# Shaping an antibody interface on a lipocalin-like protein

How can one binder satisfy both greasy and charged groups at close quarters? This site, on a lipocalin-like domain-containing protein from Deefgea, mixes aromatic and aliphatic side chains with acids and bases. Covering the former excludes water favorably, while burying the latter is costly without polar partners.

Target sequence: MSQSSKPSMLGSWQLVTGECRDDSSGEQVQYQAVQCRSLKVLSETHFSFITYQGGEFYFAAGGRYCCEGEQYTEWLDFASHPSMQNREFVFQFRIEGDLWHNTRWENGVQVEHEIWRRLDAQ

Starting antibody Fv: VH: EVQLQQSGPELVRPGASMKISCKASGYILPGAKFNWVKQSHGKNLEWIGLITPSDGDTSYNQKFKGKATLTVDKSSSTAYMELLSLTSEDSAVYYCARFEQLPGYNVPFEYWGQGTTLTVSS VL: QAVVTQESALTTSPGETVTLTCRSSTGAVTISNGANWVQEKPDHLFTGLIGGTSNRIPGVPARFSGSLIGDKAALTITGAQTEDEAIYFCALVFNGVKVFGGGTKLTVL

Predicted structure:
Amino acid sequence: MSQSSKPSMLGSWQLVTGECRDDSSGEQVQYQAVQCRSLKVLSETHFSFITYQGGEFYFAAGGRYCCEGEQYTEWLDFASHPSMQNREFVFQFRIEGDLWHNTRWENGVQVEHEIWRRLDAQ
Amino acid sequence: EVQLQQSGPELVRPGASMKISCKASGYILPGAKFNWVKQSHGKNLEWIGLITPSDGDTSYNQKFKGKATLTVDKSSSTAYMELLSLTSEDSAVYYCARFEQLPGYNVPFEYWGQGTTLTVSS
Amino acid sequence: QAVVTQESALTTSPGETVTLTCRSSTGAVTISNGANWVQEKPDHLFTGLIGGTSNRIPGVPARFSGSLIGDKAALTITGAQTEDEAIYFCALVFNGVKVFGGGTKLTVL
Repeated sequence: MSQSSKPSMLGSWQLVTGECRDDSSGEQVQYQAVQCRSLKVLSETHFSFITYQGGEFYFAAGGRYCCEGEQYTEWLDFASHPSMQNREFVFQFRIEGDLWHNTRWENGVQVEHEIWRRLDAQ
Repeated sequence: EVQLQQSGPELVRPGASMKISCKASGYILPGAKFNWVKQSHGKNLEWIGLITPSDGDTSYNQKFKGKATLTVDKSSSTAYMELLSLTSEDSAVYYCARFEQLPGYNVPFEYWGQGTTLTVSS
Repeated sequence: QAVVTQESALTTSPGETVTLTCRSSTGAVTISNGANWVQEKPDHLFTGLIGGTSNRIPGVPARFSGSLIGDKAALTITGAQTEDEAIYFCALVFNGVKVFGGGTKLTVL
């Protein structure tokens, strides 16, 4: 039986590329330029991810997620930084083949764009 | 509970050089930058520059080029600012600060050192 | 060249809402300027409040909020308390250079 891979978020995902705004400089940071690597795993109801930057541990979190229309929402029930616990983050998302595009917007301006690729189980 | 601990107050003669240290402890994001700030006359704040611990990359306020030199010891999470050719106008309180942002969530964190008082006497 | 301007002083009372502003000499403040608000209390105690224009730094009381109002960045204290008496600095970023305003002394009587 095929798994819920069509619009489903279920599975393992590897960060391909992305960018965010660095508030201290006002510049865009390209994740590849800082050697950002991340693995995200989703069950039917929960997510977890671990991120390394420059070969060193950077950040990890896990918790509940839901998808509603074009919105992907994460609740960080656990996080490696204590101040991030219990926070909610909302992304606009779309899945295009094996690619998952996530964007986050603040005040009408895109502040982050992530692209994840689904990993085959073997 | 990131903490920034700066070296103690200094009394120096005109023409001397002085190095101020800033040691970061606690949970520290690898990509975060050490910023340096001068406070004159008990109120006015001037940004001096920043240094990125991962690659040692620096950015300076043009006013402080030639006056300040920023370095970092990544293994000890300690940033340094050397002030050259001191004059009475360099008498001030100097702060290190970290402005951090977690990737993917654009959540700011901000930490300030306790300040280092520099007095240049004649 | 950018100059960042704040009110030099404001007075409020406990329970009142007060708004501090942050103006740029180069034009309207936008989110690209990454407005940052910092509180200074006696003995050089600096505490960050807001980064990225509107994002409250974790641990900062909910009465503090940041926004853009017209052409300026703004810090709003909803229901001011006596411990909010302090100097408040804003900082804006221009082409990678951080520029502080002159600070607003807030008195809460």

Binder residues are marked HC (heavy chain) or LC (light chain) and numbered sequentially along each chain; unmarked residues belong to the target. All structures and binding effects here are computed estimates rather than measurements.

## Round 1: HC N106K

We make HC N106K in CDR-H3, and predicted binding improves. The asparagine hydrogen-bonds to Glu106, whereas lysine forms a salt bridge with Asp23 and lies against Val111. A long, charge-tipped side chain plausibly suits both neighbors, outweighing an additional lost bond between LC Asn55 and Glu106. This becomes the working design.

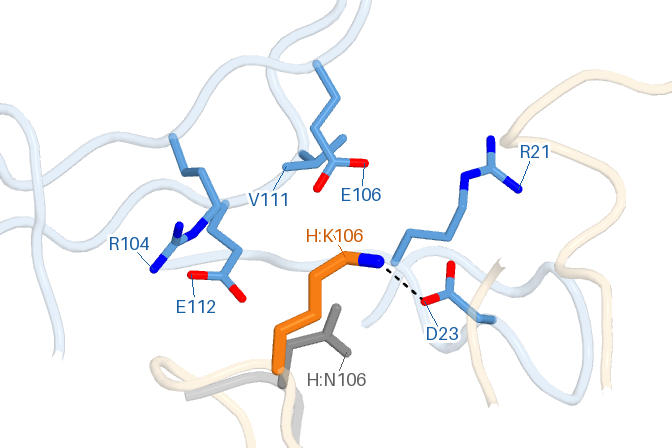
HC N106K near Asp23, Glu106 and Val111, with the old side chain gray, the new one orange and target residues blue. Only one of the repeated predictions is pictured each time, with dashes for its possible hydrogen bonds; the description keeps to bonds found in a majority of the models.

## Round 2: HC Y105S

HC Y105S probably makes a far worse binder. This CDR-H3 tyrosine nestles among Phe49, Phe59, Leu76, Met84, Phe89 and Phe91 and hydrogen-bonds to Glu74. With serine, no reliable placement of the binder emerges, suggesting that a hydroxyl cannot substitute for the ring. Tyrosine stays.

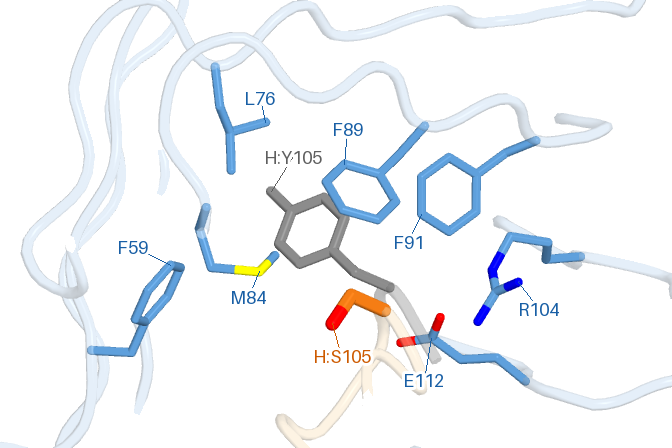
HC Y105S with Phe59, Leu76, Met84, Phe89 and Phe91.

## Round 3: HC K33T and LC G34V

Together, HC K33T and LC G34V are a predicted step back. In CDR-H1, threonine gives up lysine's salt bridge to Asp22 and only brushes Ser24. In CDR-L1, valine presses against Asp23, which glycine hardly reaches. Losing an ion pair or crowding a carboxylate could each be responsible, and both mutations are dropped.

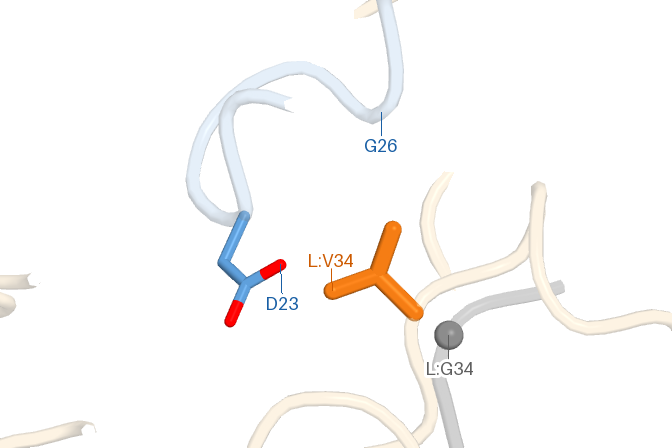
LC G34V beside Asp23 and Gly26.

## Round 4: HC Q101Y and LC S32E

With HC Q101Y and LC S32E, the modelled association deteriorates. The CDR-H3 glutamine hydrogen-bonds to the backbone of Arg21 and Asp23; tyrosine merely rests on Asp23 and Ser24. The CDR-L1 glutamate meets Arg21 without forming a salt bridge. The lost bonds are a plausible cause, although the pairing prevents a firm assignment. Neither is kept.

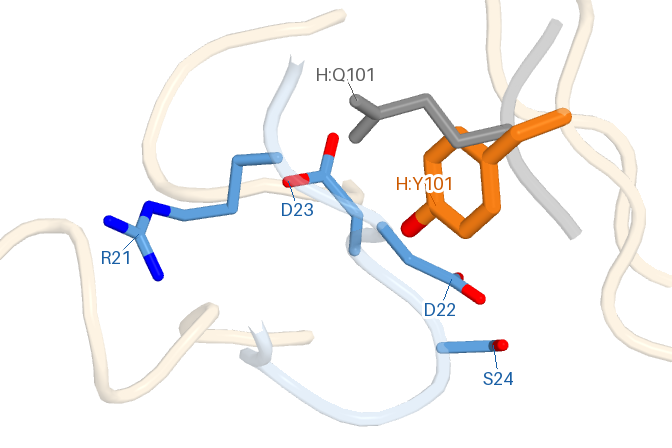
HC Q101Y alongside Arg21, Asp22, Asp23 and Ser24.

## Round 5: LC S32I

LC S32I is predicted to outperform the working design. Serine only grazes Arg21, while isoleucine packs against it and adds a hydrogen bond through its own backbone. Arginine has a hydrocarbon stem, so a nonpolar neighbor may suit it. We carry isoleucine forward.

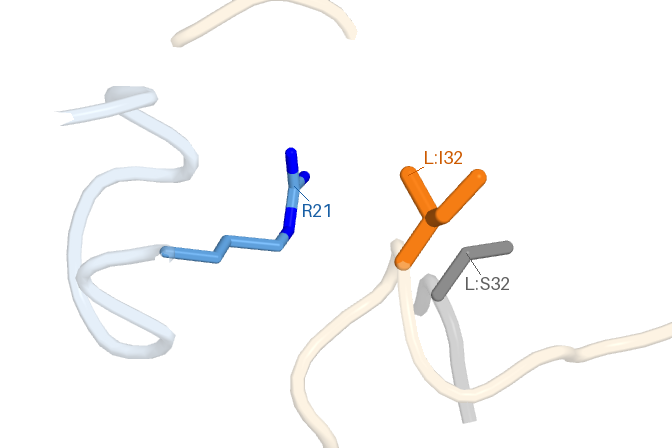
LC S32I next to Arg21.

## Round 6: HC G104H

Once HC G104H is introduced in CDR-H3, the binder is expected to hold more tightly. Glycine offers only backbone hydrogen bonds, to Arg104 and Glu112. Histidine retains the Glu112 bond, adds bonds to Lys40 and Glu114, and packs against Phe49 and Phe91. Its polar, aromatic ring seems well matched to these mixed surroundings, and it joins the working design.

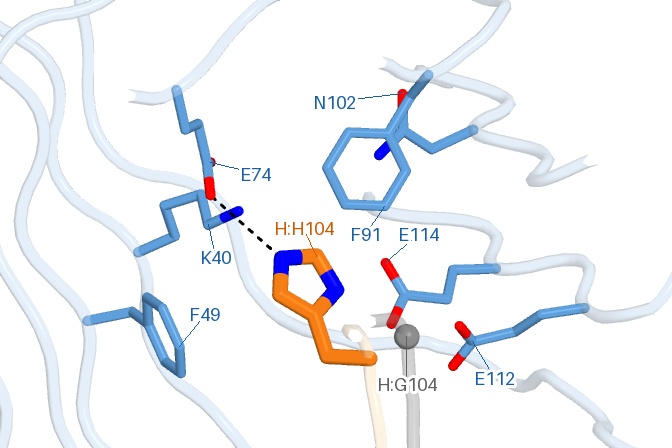
HC G104H among Lys40, Phe49, Phe91, Glu112 and Glu114.

## Round 7: HC Y105L

We make HC Y105L, and predicted binding falls sharply. Of tyrosine's partners, leucine keeps only Met84 and Phe89, and it cannot bond to Glu74. Neighboring HC His104 also loses Lys40, Phe49 and Phe91, though it picks up Tyr31 and Thr51. Hydrophobicity alone appears insufficient, so tyrosine remains.

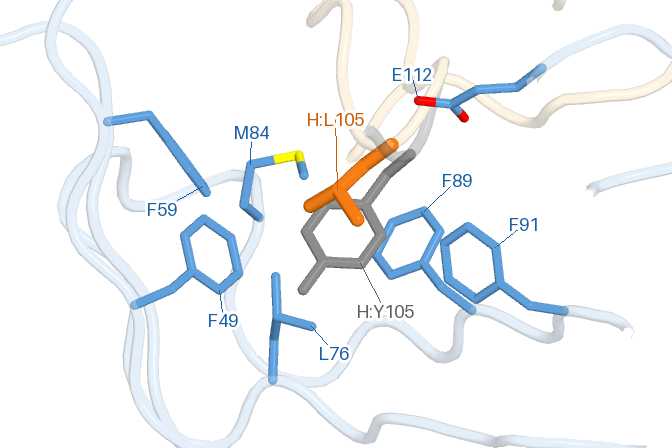
HC Y105L with Phe49, Phe59, Leu76, Met84, Phe89 and Phe91.

## Round 8: HC Y105T and HC V107I

HC Y105T with HC V107I likely gives a much poorer binder. Beforehand, both CDR-H3 residues contact Met84 and Phe89; afterward, the binding arrangement is too uncertain to interpret. Losing tyrosine could suffice, given rounds 2 and 7, so we learn little about isoleucine. Both are discarded.

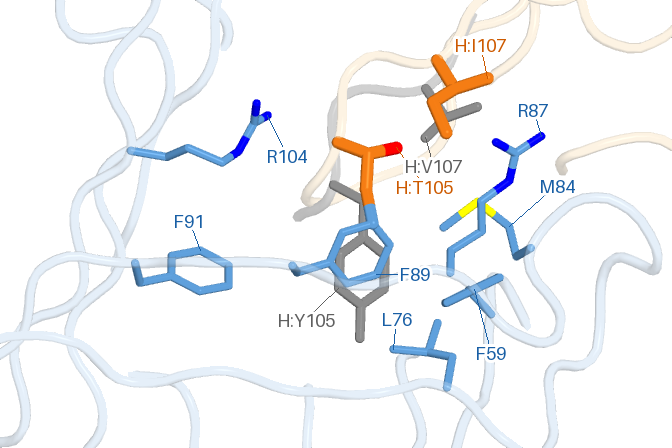
HC Y105T and HC V107I near Met84, Arg87, Phe89 and Phe91.

## Round 9: HC S54R

HC S54R leaves predicted binding about level with the working design. This CDR-H2 serine has no consistent target contact, and arginine only skims Val34 and Gln53. Extra reach apparently achieves little without a good partner. Serine stays.

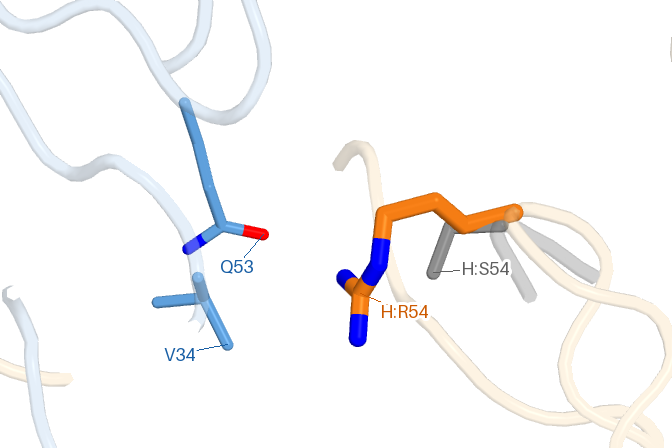
HC S54R near Val34 and Gln53.

## Round 10: LC I31W

With LC I31W, the computed association weakens. The CDR-L1 isoleucine contacts Glu106, Asn107 and Val109, but tryptophan retains only Val109. HC His104 also exchanges Lys40 and Phe91 for Thr51. The bulky indole may fit this edge poorly, and it is set aside.

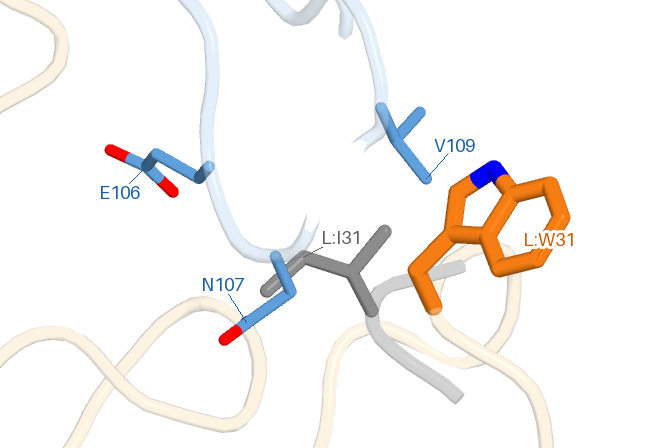
LC I31W beside Glu106, Asn107 and Val109.

## Round 11: LC I32V

LC I32V performs on par with the working design in the prediction. Valine loses isoleucine's packing and backbone bond with Arg21, leaving a glancing contact. Those interactions therefore cannot fully explain round 5. Isoleucine is retained.

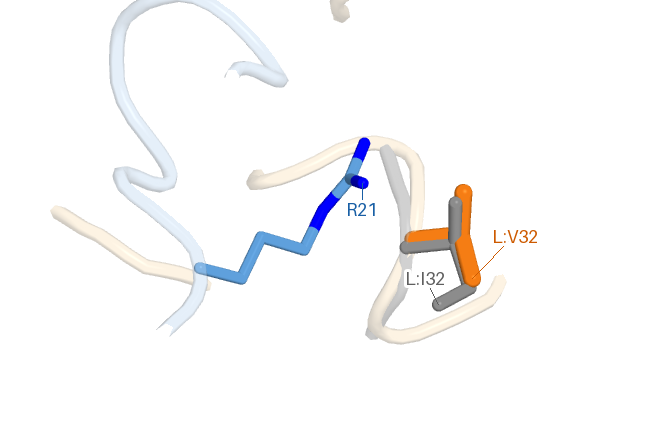
LC I32V next to Arg21.

## Round 12: HC F99N and HC Y105T

With HC F99N and HC Y105T, the binder is expected to hold far more loosely. In CDR-H3, asparagine loses phenylalanine's packing and backbone bond with Ser24. Threonine lacks all of tyrosine's hydrophobic contacts and scarcely reaches Asp23 and Arg104, and the binder shifts position. This again fits a need for tyrosine, though asparagine may contribute. Neither is kept.

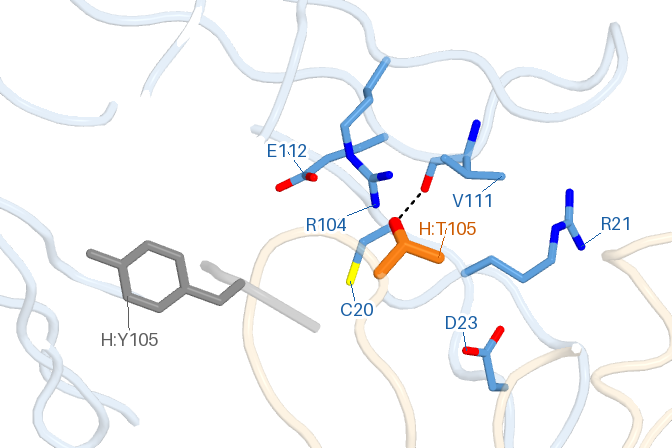
HC Y105T near Asp23 and Arg104, with the previous binder overlaid on the new pose.

## Round 13: HC P103L and LC I31T

We combine HC P103L with LC I31T, and predicted binding improves. In CDR-H3, proline packs against Tyr58; leucine packs against both Tyr31 and Tyr58 and bonds to them through its backbone. Replacing proline frees a backbone NH and loosens the loop's geometry, which may help. Threonine gives up isoleucine's contacts and lightly touches Arg21 and Asp23, while HC His104 trades Lys40 and Phe91 for Thr51. Neither mutation can be credited alone, and both enter the working design.

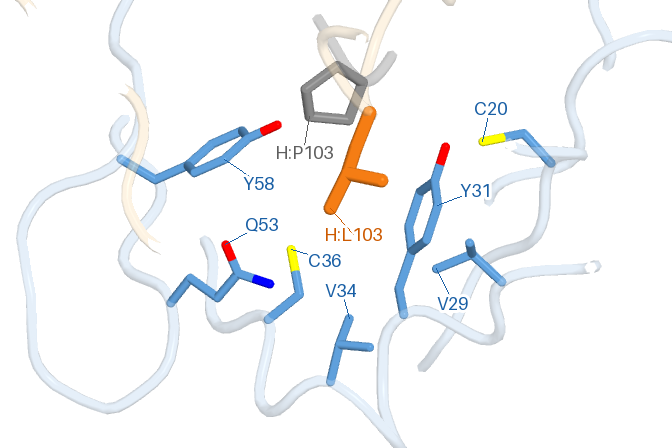
HC P103L with Tyr31, Val34, Gln53 and Tyr58.

## Round 14: HC K106D

HC K106D probably yields a far weaker binder. Lysine by now contacts Arg21, bonds to its backbone and pairs with Asp23. Aspartate keeps only the Val111 contact, and HC Phe99 loses its bond to Ser24. Like round 1, this suggests that Asp23 favors a positive neighbor. Lysine stays.

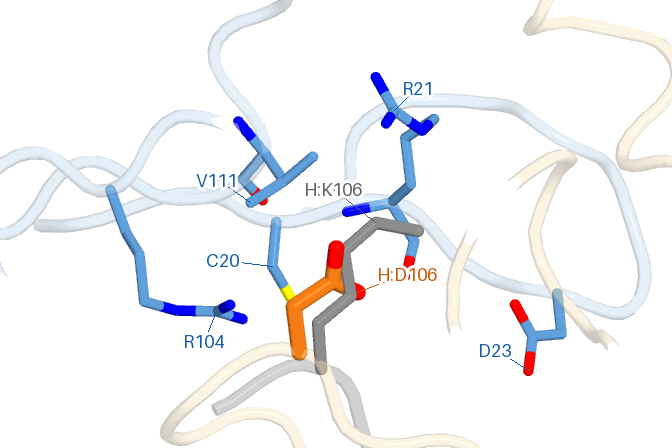
HC K106D near Arg21, Asp23 and Val111.

## The resulting design

The best design carries HC P103L, G104H and N106K with LC I31T and S32I. It is predicted to bind far better than the start, with a confidently modelled interface.

Final sequence: VH: EVQLQQSGPELVRPGASMKISCKASGYILPGAKFNWVKQSHGKNLEWIGLITPSDGDTSYNQKFKGKATLTVDKSSSTAYMELLSLTSEDSAVYYCARFEQLLHYKVPFEYWGQGTTLTVSS VL: QAVVTQESALTTSPGETVTLTCRSSTGAVTTINGANWVQEKPDHLFTGLIGGTSNRIPGVPARFSGSLIGDKAALTITGAQTEDEAIYFCALVFNGVKVFGGGTKLTVL

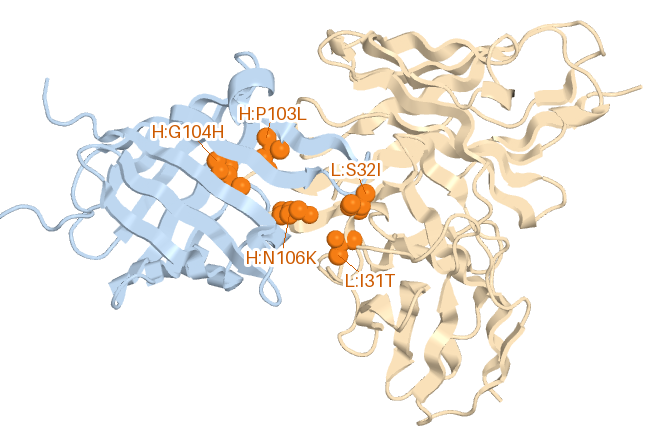
The final complex, with the target pale blue, the binder pale orange and side chains changed from the start as orange spheres.

## What this target wants

The predictions favor an interface centered on CDR-H3. HC Tyr105 supplies a ring for the hydrophobic cluster and a hydroxyl for Glu74; every variant lacking it fares far worse. HC position 104 favors a polar ring near Phe49, Thr51 and Glu114, and HC position 106 a long cation near Asp23. LC position 32 favors a branched hydrophobe beside Arg21.

Paired mutations give weaker support for HC Leu103 against Tyr31 and Tyr58, and for preserving HC Gln101 and HC Lys33. The predictions argue against smaller, nonaromatic residues at HC position 105, an acid at HC position 106 and tryptophan at LC position 31.